Side chain preferences of a nanobody against a bacterial HEPN domain protein

A lone tryptophan, set among leucines and ringed by lysines, marks the helical site considered here. The target is a bacterial HEPN domain-containing protein, and the binder is a nanobody with three binding loops, CDR1 to CDR3. Every structure and change in binding below is computed, not measured.

Target sequence: MKSHIEYWKKSAQKNWKTSLDLFKTKHYDACLFFCHLTIEKLLKGLVVQETKTPAPHTHDLIKLAHLARIDLSSEQAEQFNEISTFNIVGRYQDEKNAFHKKITKPYCEKWLKTSEKLYLWLKKEYQNQ

Starting binder sequence: EVQLVESGGGVVQPGGSLRLSCAASGFTSSVVMDYWYRQAAGIERELIASISVVGLTNYVDSVKGRFTISRDNSENTMYLQMNSLRAEDTGLYYCASERFYDDGDYETVEDYWGQGTLVTVSS

Here is the predicted structure of the unmutated complex.
């Protein structure tokens, strides 16, 4: 299980680097997609650490936090809900069109900064077990 | 050998200013995130400021508006400008760097730490 925990944590860190690269190259929708993947993978590593079992196949960030026994503030739950909208894989075209319309540089900067705070917080949670 | 070395700590009166530096040497890896932490006596080390490779910054509320993190890529040096210092800012200040390494066969992100520099705020 220790190697599974390290896998999820390192994979999240690489995706975090990818999200920053995509922001620098002005690929804002892709940047936010990798913000979601980063948070999801950190949570999956925390679930493995807590349960001693393989991470579930869900993309539900709030469910993953619950399984990892991480208490969410109401603000953090709202943030997880918005970040969940960044995962557009498998969505219908009208949903993808709506997502692309709201993605501006300021919107991406706001959510990249918010994802960074969550990234830092979740990394600290690995030390707290 | 890779190193992060902090400098610029010292003794200062309340309301004063200090500028801390973190010099990076020997790295072939690239910055993803740079950080400042502080540790007061008897307390666990706390993150106080961060700056990403794209220049986005974050601060804890206790330092927001008083401290500024910055990076000079041409000098491989990160800074923490500390203004309006208070007694509760006393502590050991560490820099840390989250860096991406790629040698063609293996890619990883690793965390590196400096040794710390002491800041004392007292009259």
């Amino acid at each position: 299980m220790k190697s599974h925990i390290e896998y999820w944590k390192k994979s999240a860190q690489k995706n975090w680097k990818t999200s920053l690269d995509l922001f620098k190259t002005k690929h804002y929708d892709a940047c936010l997609f990798f913000c979601h993947l980063t948070i999801e993978k950190l949570l999956k590593g925390l679930v493995v650490q807590e349960t001693k079992t393989p991470a579930p196949h869900t993309h539900d960030l709030i469910k993953l936090a619950h399984l990892a026994r991480i208490d969410l503030s109401s603000e953090q739950a709202e943030q997880f809900n918005e970040i969940s909208t960044f995962n557009i894989v498998g969505r219908y075209q009208d949903e993808k069109n709506a997502f692309h319309k709201k993605i501006t540089k300021p919107y991406c900067e706001k959510w990249l900064k918010t994802s960074e705070k969550l990234y830092l917080w979740l990394k600290k949670e690995y030390q707290n077990q | 050998e890779v190193q992060l070395v902090e400098s610029g700590g010292g003794v200062v009166q309340p309301g004063g200013s200090l500028r801390l530096s973190c010099a990076a040497s020997g790295f072939t890896s690239s910055v993803v995130m740079d950080y400042w932490y502080r540790q007061a006596a008897g307390i666990e080390r706390e993150l106080i400021a961060s700056i990403s490779v794209v220049g986005l910054t974050n601060y804890v509320d206790s330092v927001k508006g008083r401290f500024t993190i910055s990076r000079d890529n041409s000098e491989n040096t990160m800074y923490l400008q500390m203004n309006s210092l208070r007694a509760e800012d006393t502590g050991l200040y560490y820099c840390a760097s989250e860096r991406f390494y790629d040698d063609g066969d293996y890619e990883t992100v690793e965390d590196y730490w400096g040794q710390g520099t002491l800041v004392t705020v007292s009259s």

Numbering runs sequentially along each chain, not by an antibody scheme. All edits are in the binder. Each mutant is built on the reference, the best design so far, and its edits are dropped unless it becomes the new reference.

Asn58 in CDR2 rests against target Lys113 and Lys117 and hydrogen bonds to Glu116. With asparagine 58 to aspartate, does the binder hold on as well as before?

Result: No, it is predicted to hold on far less well, with no reliable binding pose. The new negative charge probably repels target Glu116, despite the nearby lysines.

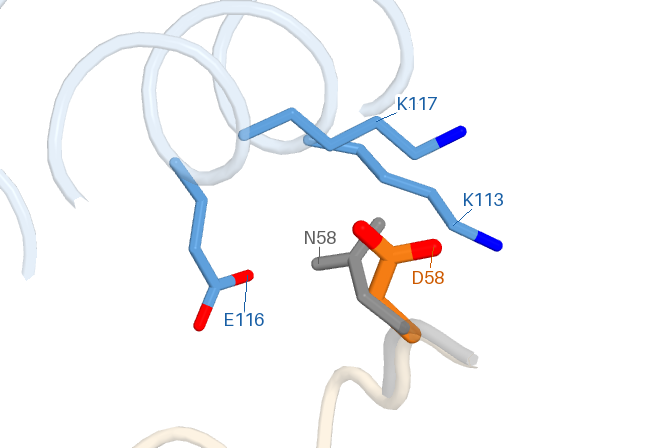
Asparagine 58 (old, gray) to aspartate (new, orange) is overlaid on the reference pose beside target Lys113, Glu116 and Lys117 (blue). These views use one predicted model apiece and draw its polar contacts as dashes; the text counts only contacts that most of the models share.

Val109 in CDR3 lies against target Gln13 and Lys14, and its backbone hydrogen bonds to target Lys10. What effect does valine 109 to tyrosine have on affinity?

Result: Predicted affinity decreases sharply, and the binder cannot be placed with confidence. The ring may be too bulky to let the backbone approach the helix.

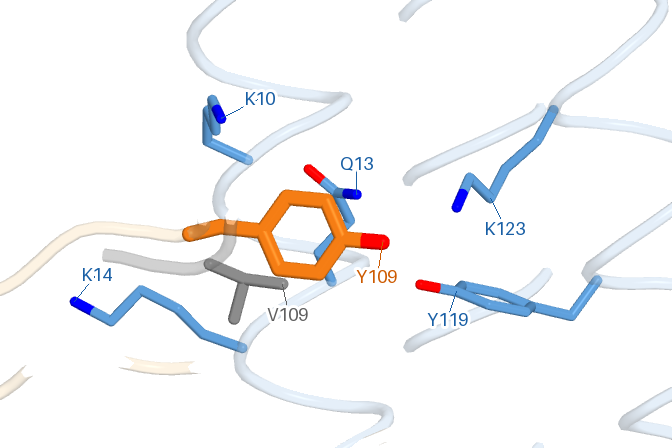
Valine 109 to tyrosine is overlaid on the reference pose near target Lys10, Gln13 and Lys14.

Phe100 in CDR3 leans on target Lys17. What does phenylalanine 100 to arginine do to affinity?

Result: It greatly reduces predicted affinity, leaving no dependable pose. Arginine likely gives up ring packing along the lysine's carbon chain while bringing like charges together.

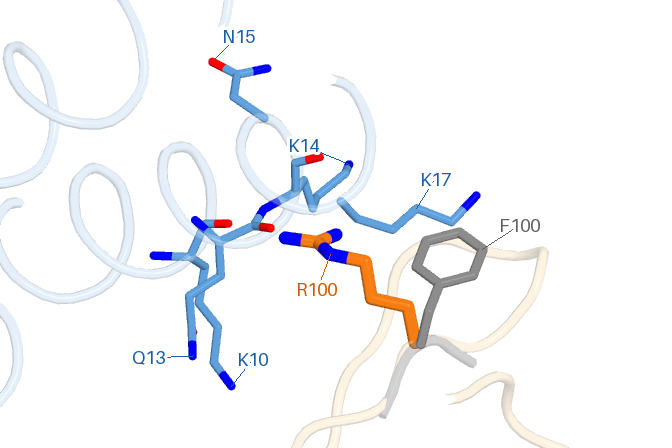
Phenylalanine 100 to arginine is overlaid on the reference pose near target Lys14 and Lys17.

Val32 in CDR1 also touches target Lys17. Is valine 32 to leucine tolerated without loss of affinity?

Result: No, much of the predicted affinity is lost, and the pose becomes uncertain. Both residues are hydrophobic, so shape is the likely cause: leucine branches farther from the backbone.

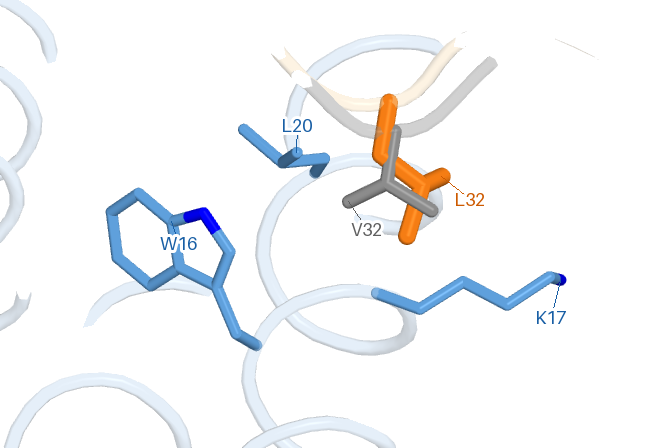
Valine 32 to leucine appears with target Trp16, Lys17 and Leu20.

Val54 in CDR2 nestles against target Leu20, Phe23 and Lys24, while Glu107 in CDR3 forms a salt bridge with target Lys14. Following valine 54 to tryptophan and glutamate 107 to aspartate, how does binding compare with the reference?

Result: Modelled binding is worse, and the pose differs. Trp54 meets another patch, including target Phe33, Ile88 and Phe99, while Asp107 pairs with target Lys44 but sits near the like-charged Glu40. Tryptophan may be too large for the original spot, though neither edit is tested alone.

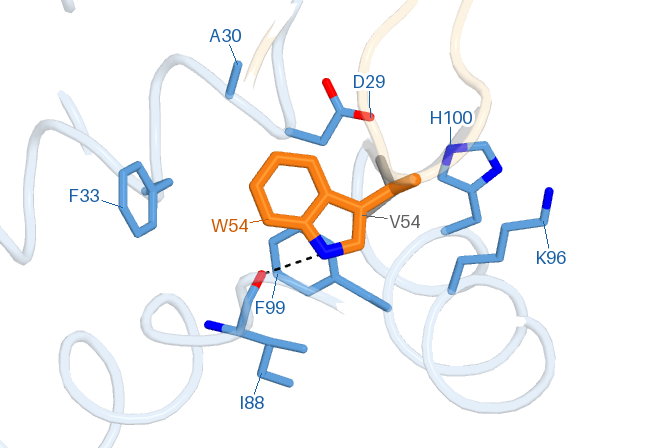
Valine 54 to tryptophan appears in the mutant's pose, reference overlaid, with target Phe33, Ile88 and Phe99.

Binder Val109 contacts target Lys10, Gln13 and Lys14. With valine 109 to glutamine, is the target held as firmly as before?

Result: No, the predicted hold is far weaker, and no trustworthy pose emerges. Taken with tyrosine, this suggests that the position needs a compact, nonpolar side chain.

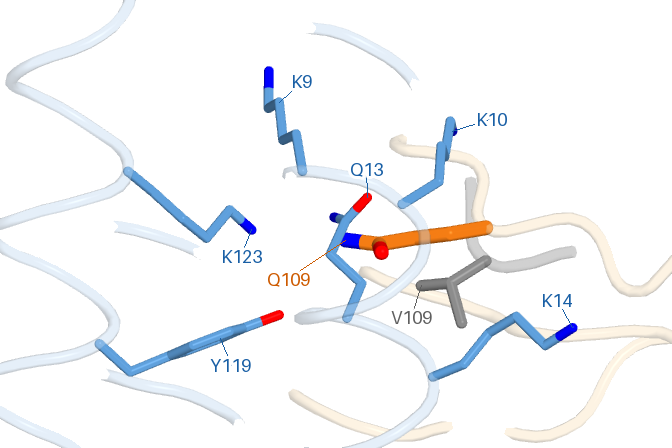
Valine 109 to glutamine is overlaid on the reference pose near target Lys10, Gln13 and Lys14.

Binder Val32 meets target Lys17, and Thr108 in CDR3 grazes target Lys10. How do valine 32 to leucine and threonine 108 to glutamine affect affinity?

Result: Computed affinity decreases steeply, without a settled pose. Leucine alone already causes a large loss, so this shows only that glutamine does not rescue it.

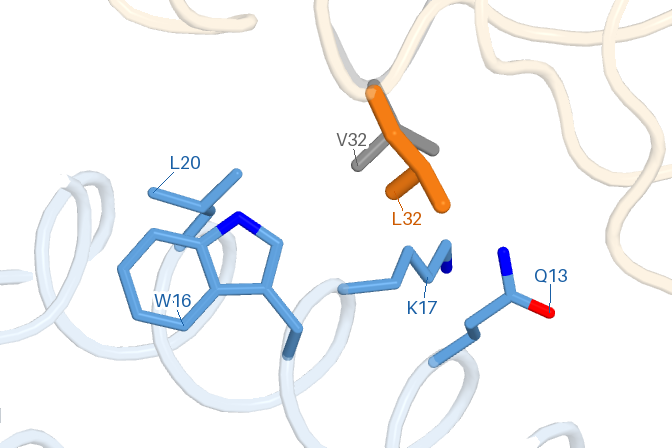
Valine 32 to leucine is overlaid on the reference pose near target Trp16, Lys17 and Leu20.

Ser50 in CDR2 lightly brushes target Glu116 and Leu120, and Glu110 in CDR3 forms a salt bridge with target Lys10. What do serine 50 to methionine and glutamate 110 to arginine do to affinity?

Result: They reduce predicted affinity severely and leave the placement unclear. Methionine may crowd the interface, arginine may repel the lysine, or both.

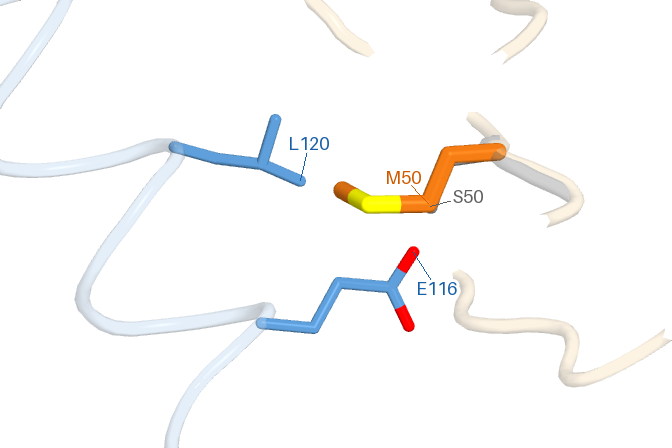
Serine 50 to methionine is overlaid on the reference pose near target Glu116 and Leu120.

In CDR3, Glu107 and Asp111 form salt bridges with target Lys14 and Lys123, respectively. Are glutamate 107 to aspartate and aspartate 111 to leucine tolerated together?

Result: No, predicted affinity falls a long way, with no credible pose. Shortening one acid and removing the other plausibly weakens both bridges, but their shares cannot be separated.

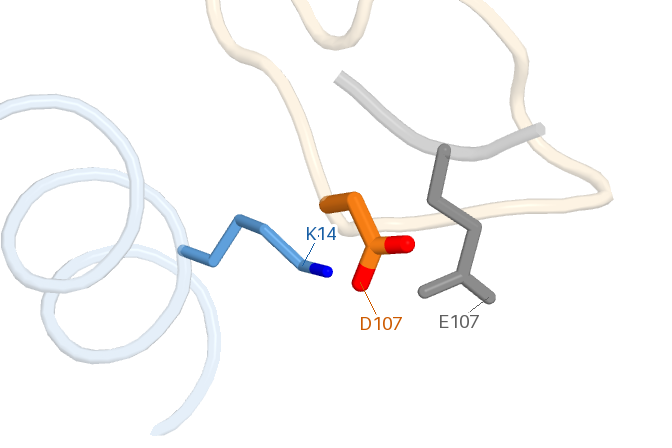
Glutamate 107 to aspartate is overlaid on the reference pose near target Lys14.

Met33 in CDR1 presses against target Trp16 and Glu116, while binder Ser50 skims target Glu116 and Leu120. After methionine 33 to tyrosine and serine 50 to aspartate, how does the mutant compare with the reference?

Result: It is predicted to bind far worse, and its position is unresolved. A rigid ring may fit poorly against the tryptophan, or the new acid may repel the glutamate.

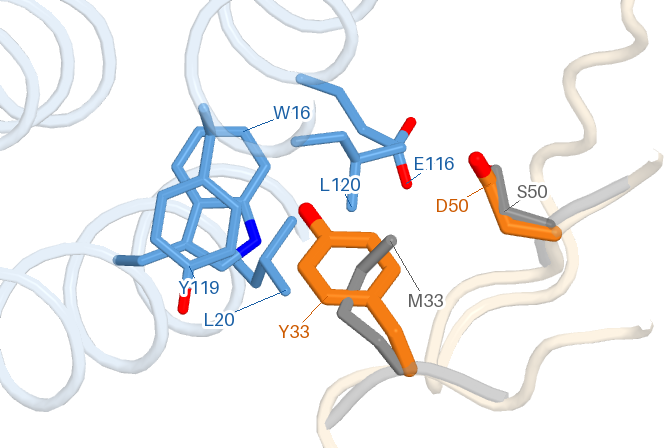
Methionine 33 to tyrosine and serine 50 to aspartate are overlaid on the reference pose near target Trp16, Glu116 and Leu120.

Binder Val54 touches target Leu20, Phe23 and Lys24, and binder Asp111 pairs with target Lys123. With valine 54 to tyrosine and aspartate 111 to glutamine, does the binder keep its grip?

Result: No, its predicted grip is much weaker, with no reliable pose. Either the added bulk or the missing charge could be responsible.

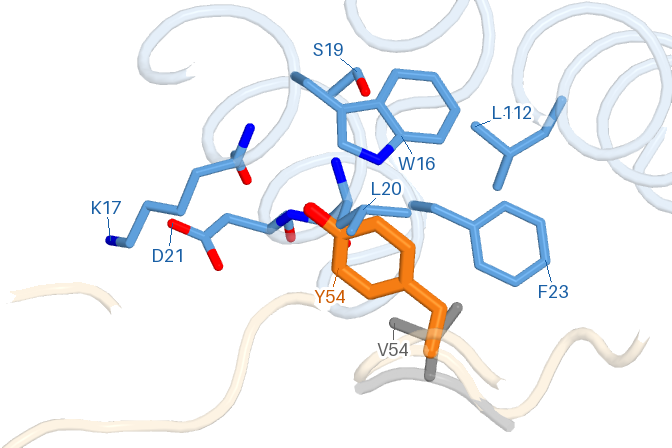
Valine 54 to tyrosine is overlaid on the reference pose near target Leu20 and Phe23.

Binder Ser50 only just reaches target Glu116 and Leu120. What is the effect of serine 50 to valine on affinity?

Result: Predicted affinity decreases, although Val50 now sits against target Leu120. That contact does not explain the loss, but all the replacements tried here are larger than serine, so space may be limited.

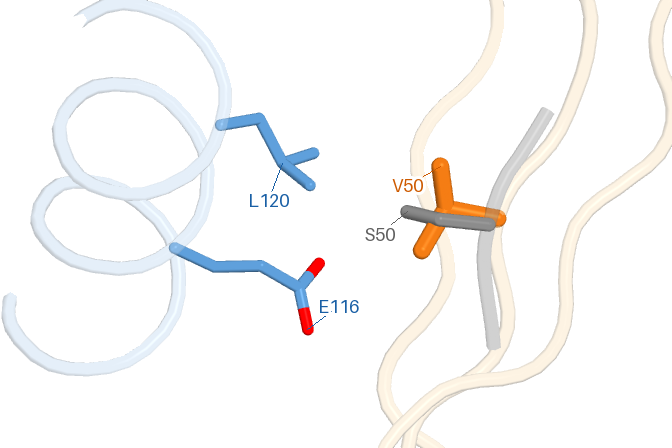
Serine 50 to valine appears with target Glu116 and Leu120.

The ring of binder Phe100 lies on target Lys17. What does phenylalanine 100 to methionine do to affinity?

Result: It reduces computed affinity greatly, and no convincing pose is found. Methionine adds no charge, so the loss of the flat aromatic ring, shared with the arginine mutant, is the likely problem.

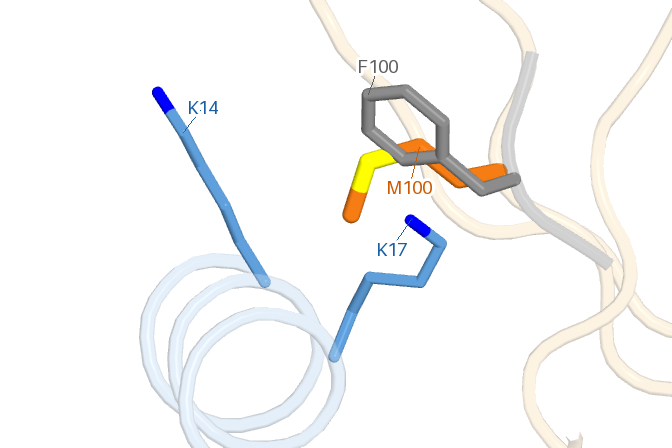
Phenylalanine 100 to methionine appears with target Lys14 and Lys17.

Binder Asn58 contacts target Lys113, Glu116 and Lys117, and binder Phe100 meets target Lys17. Are asparagine 58 to histidine and phenylalanine 100 to tyrosine tolerated?

Result: Yes, and predicted affinity even improves, so both edits enter the new reference. His58 keeps the hydrogen bond to target Glu116, adds one to the backbone of Lys113, and lies against both residues as well as Lys117 and Leu120. Tyr100 keeps a ring on target Lys17. Histidine's broader contact may explain the gain, but neither edit is isolated.

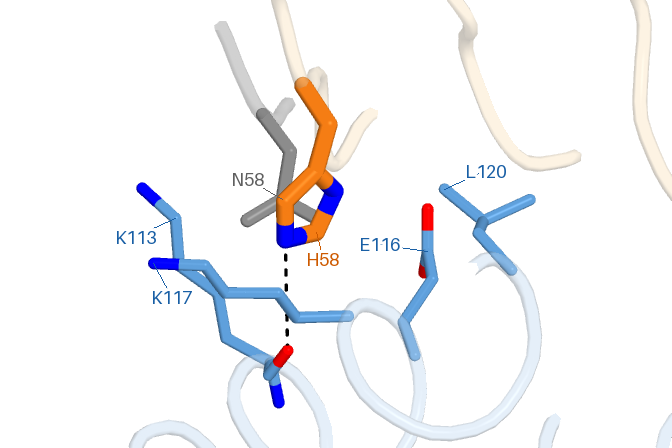
Asparagine 58 to histidine appears with target Lys113, Glu116, Lys117 and Leu120.

Ser52 in CDR2 sits against target Leu20. Following serine 52 to valine, how does binding compare with the reference?

Result: Modelled binding is far worse. The pose shifts, and Val52 finds no lasting contact. Binder Val32 and Val53 leave target Lys17 and Leu20, respectively, and binder Tyr35 loses its hydrogen bond to target Lys123. The original pose probably has no room for a branched residue here.

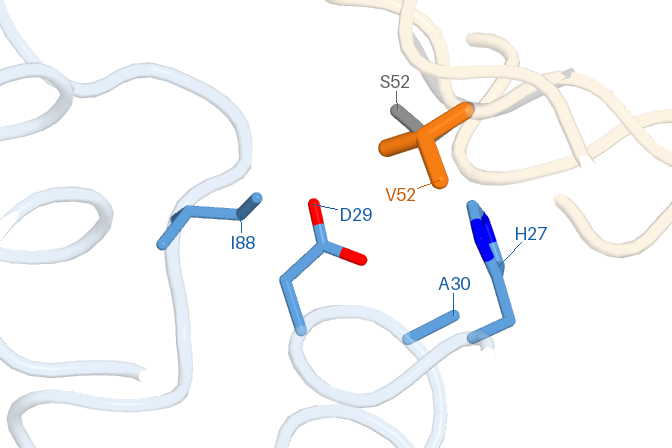
Serine 52 to valine appears in the mutant's pose, reference overlaid, with target His27, Asp29, Ala30 and Ile88.

Val53 in CDR2 also rests on target Leu20. With valine 53 to serine, does the binder hold on as well as before?

Result: Yes, it is predicted to hold on even better, and Ser53 joins His58 and Tyr100 in the reference. Serine only grazes target Leu20 and Lys24, so the contacts do not explain the gain. A small polar residue may let the loop settle more comfortably.

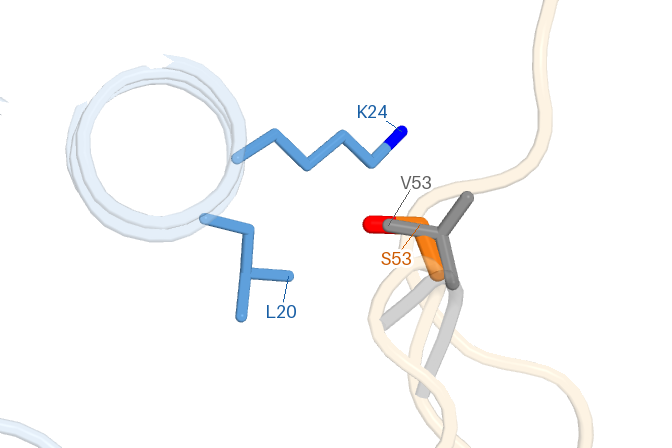
Valine 53 to serine appears with target Leu20 and Lys24.

Binder Val32 touches target Lys17, and binder Glu110 pairs with target Lys10. What effect do valine 32 to isoleucine and glutamate 110 to glutamine have?

Result: There is no discernible effect on predicted affinity, and the reference stands. Ile32 still meets target Lys17, perhaps because it branches next to the backbone like valine and unlike leucine. Gln110 scarcely reaches target Lys10, but two gains may compensate: binder Glu98 hydrogen bonds to target Gln13, and binder Glu107 regains a salt bridge to target Lys14 that the reference lacks.

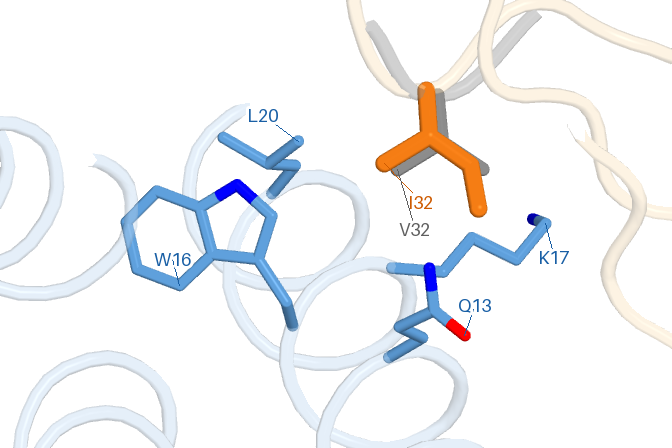
Valine 32 to isoleucine appears with target Gln13, Trp16, Lys17 and Leu20.

Binder Val54 lies against target Leu20, Phe23 and Lys24, while binder Thr108 brushes target Lys10 and Lys14. What do valine 54 to phenylalanine and threonine 108 to arginine do to affinity?

Result: They reduce predicted affinity sharply and change the pose. Phe54 lands on target Asp29, Ile88, Lys96 and Phe99, and Arg108 skims target Tyr7 and Lys41. A ring again seems too large for the original spot, although repulsion between arginine and the target's lysines could contribute.

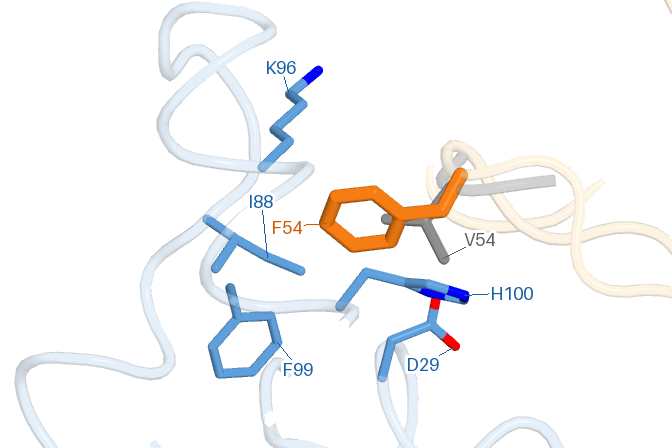
Valine 54 to phenylalanine appears in the mutant's pose, reference overlaid, with target Asp29, Ile88, Lys96 and Phe99.

The best design overall carries valine 53 to serine, asparagine 58 to histidine and phenylalanine 100 to tyrosine. Its predicted binding is far better than that of the starting binder, and its interface is modelled with confidence.

Final binder sequence: EVQLVESGGGVVQPGGSLRLSCAASGFTSSVVMDYWYRQAAGIERELIASISSVGLTHYVDSVKGRFTISRDNSENTMYLQMNSLRAEDTGLYYCASERYYDDGDYETVEDYWGQGTLVTVSS

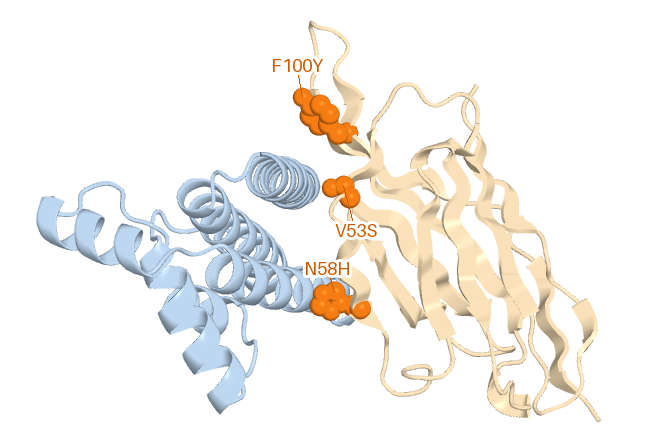
The final complex shows the target in pale blue and the binder in pale orange, with Ser53, His58 and Tyr100 as orange spheres.

The predictions favor a binder that covers this target's nonpolar center with modestly sized side chains: Met33 on target Trp16, Ser52 and Val54 on target Leu20, and Leu56 on target Leu112. Binder Tyr35 and framework Leu47 cover target Leu120. Serine is preferred at binder positions 50, 52 and 53, valine or perhaps isoleucine at 32, and valine at 109. Rings are favored at 58, where histidine hydrogen bonds to target Glu116, and at 100, against target Lys17. Around the rim, the favored design answers lysines with acids, pairing binder Glu98 with target Lys123 and binder Glu110 with target Lys10, though the latter bridge appears replaceable.

The predictions disfavor an acid at binder position 58, leucine at 32, a nonaromatic residue at 100, and extra bulk at 50, 52 or 109. Rings at 54 and removal of the acid at 111 also look best avoided, although that evidence comes only from paired edits.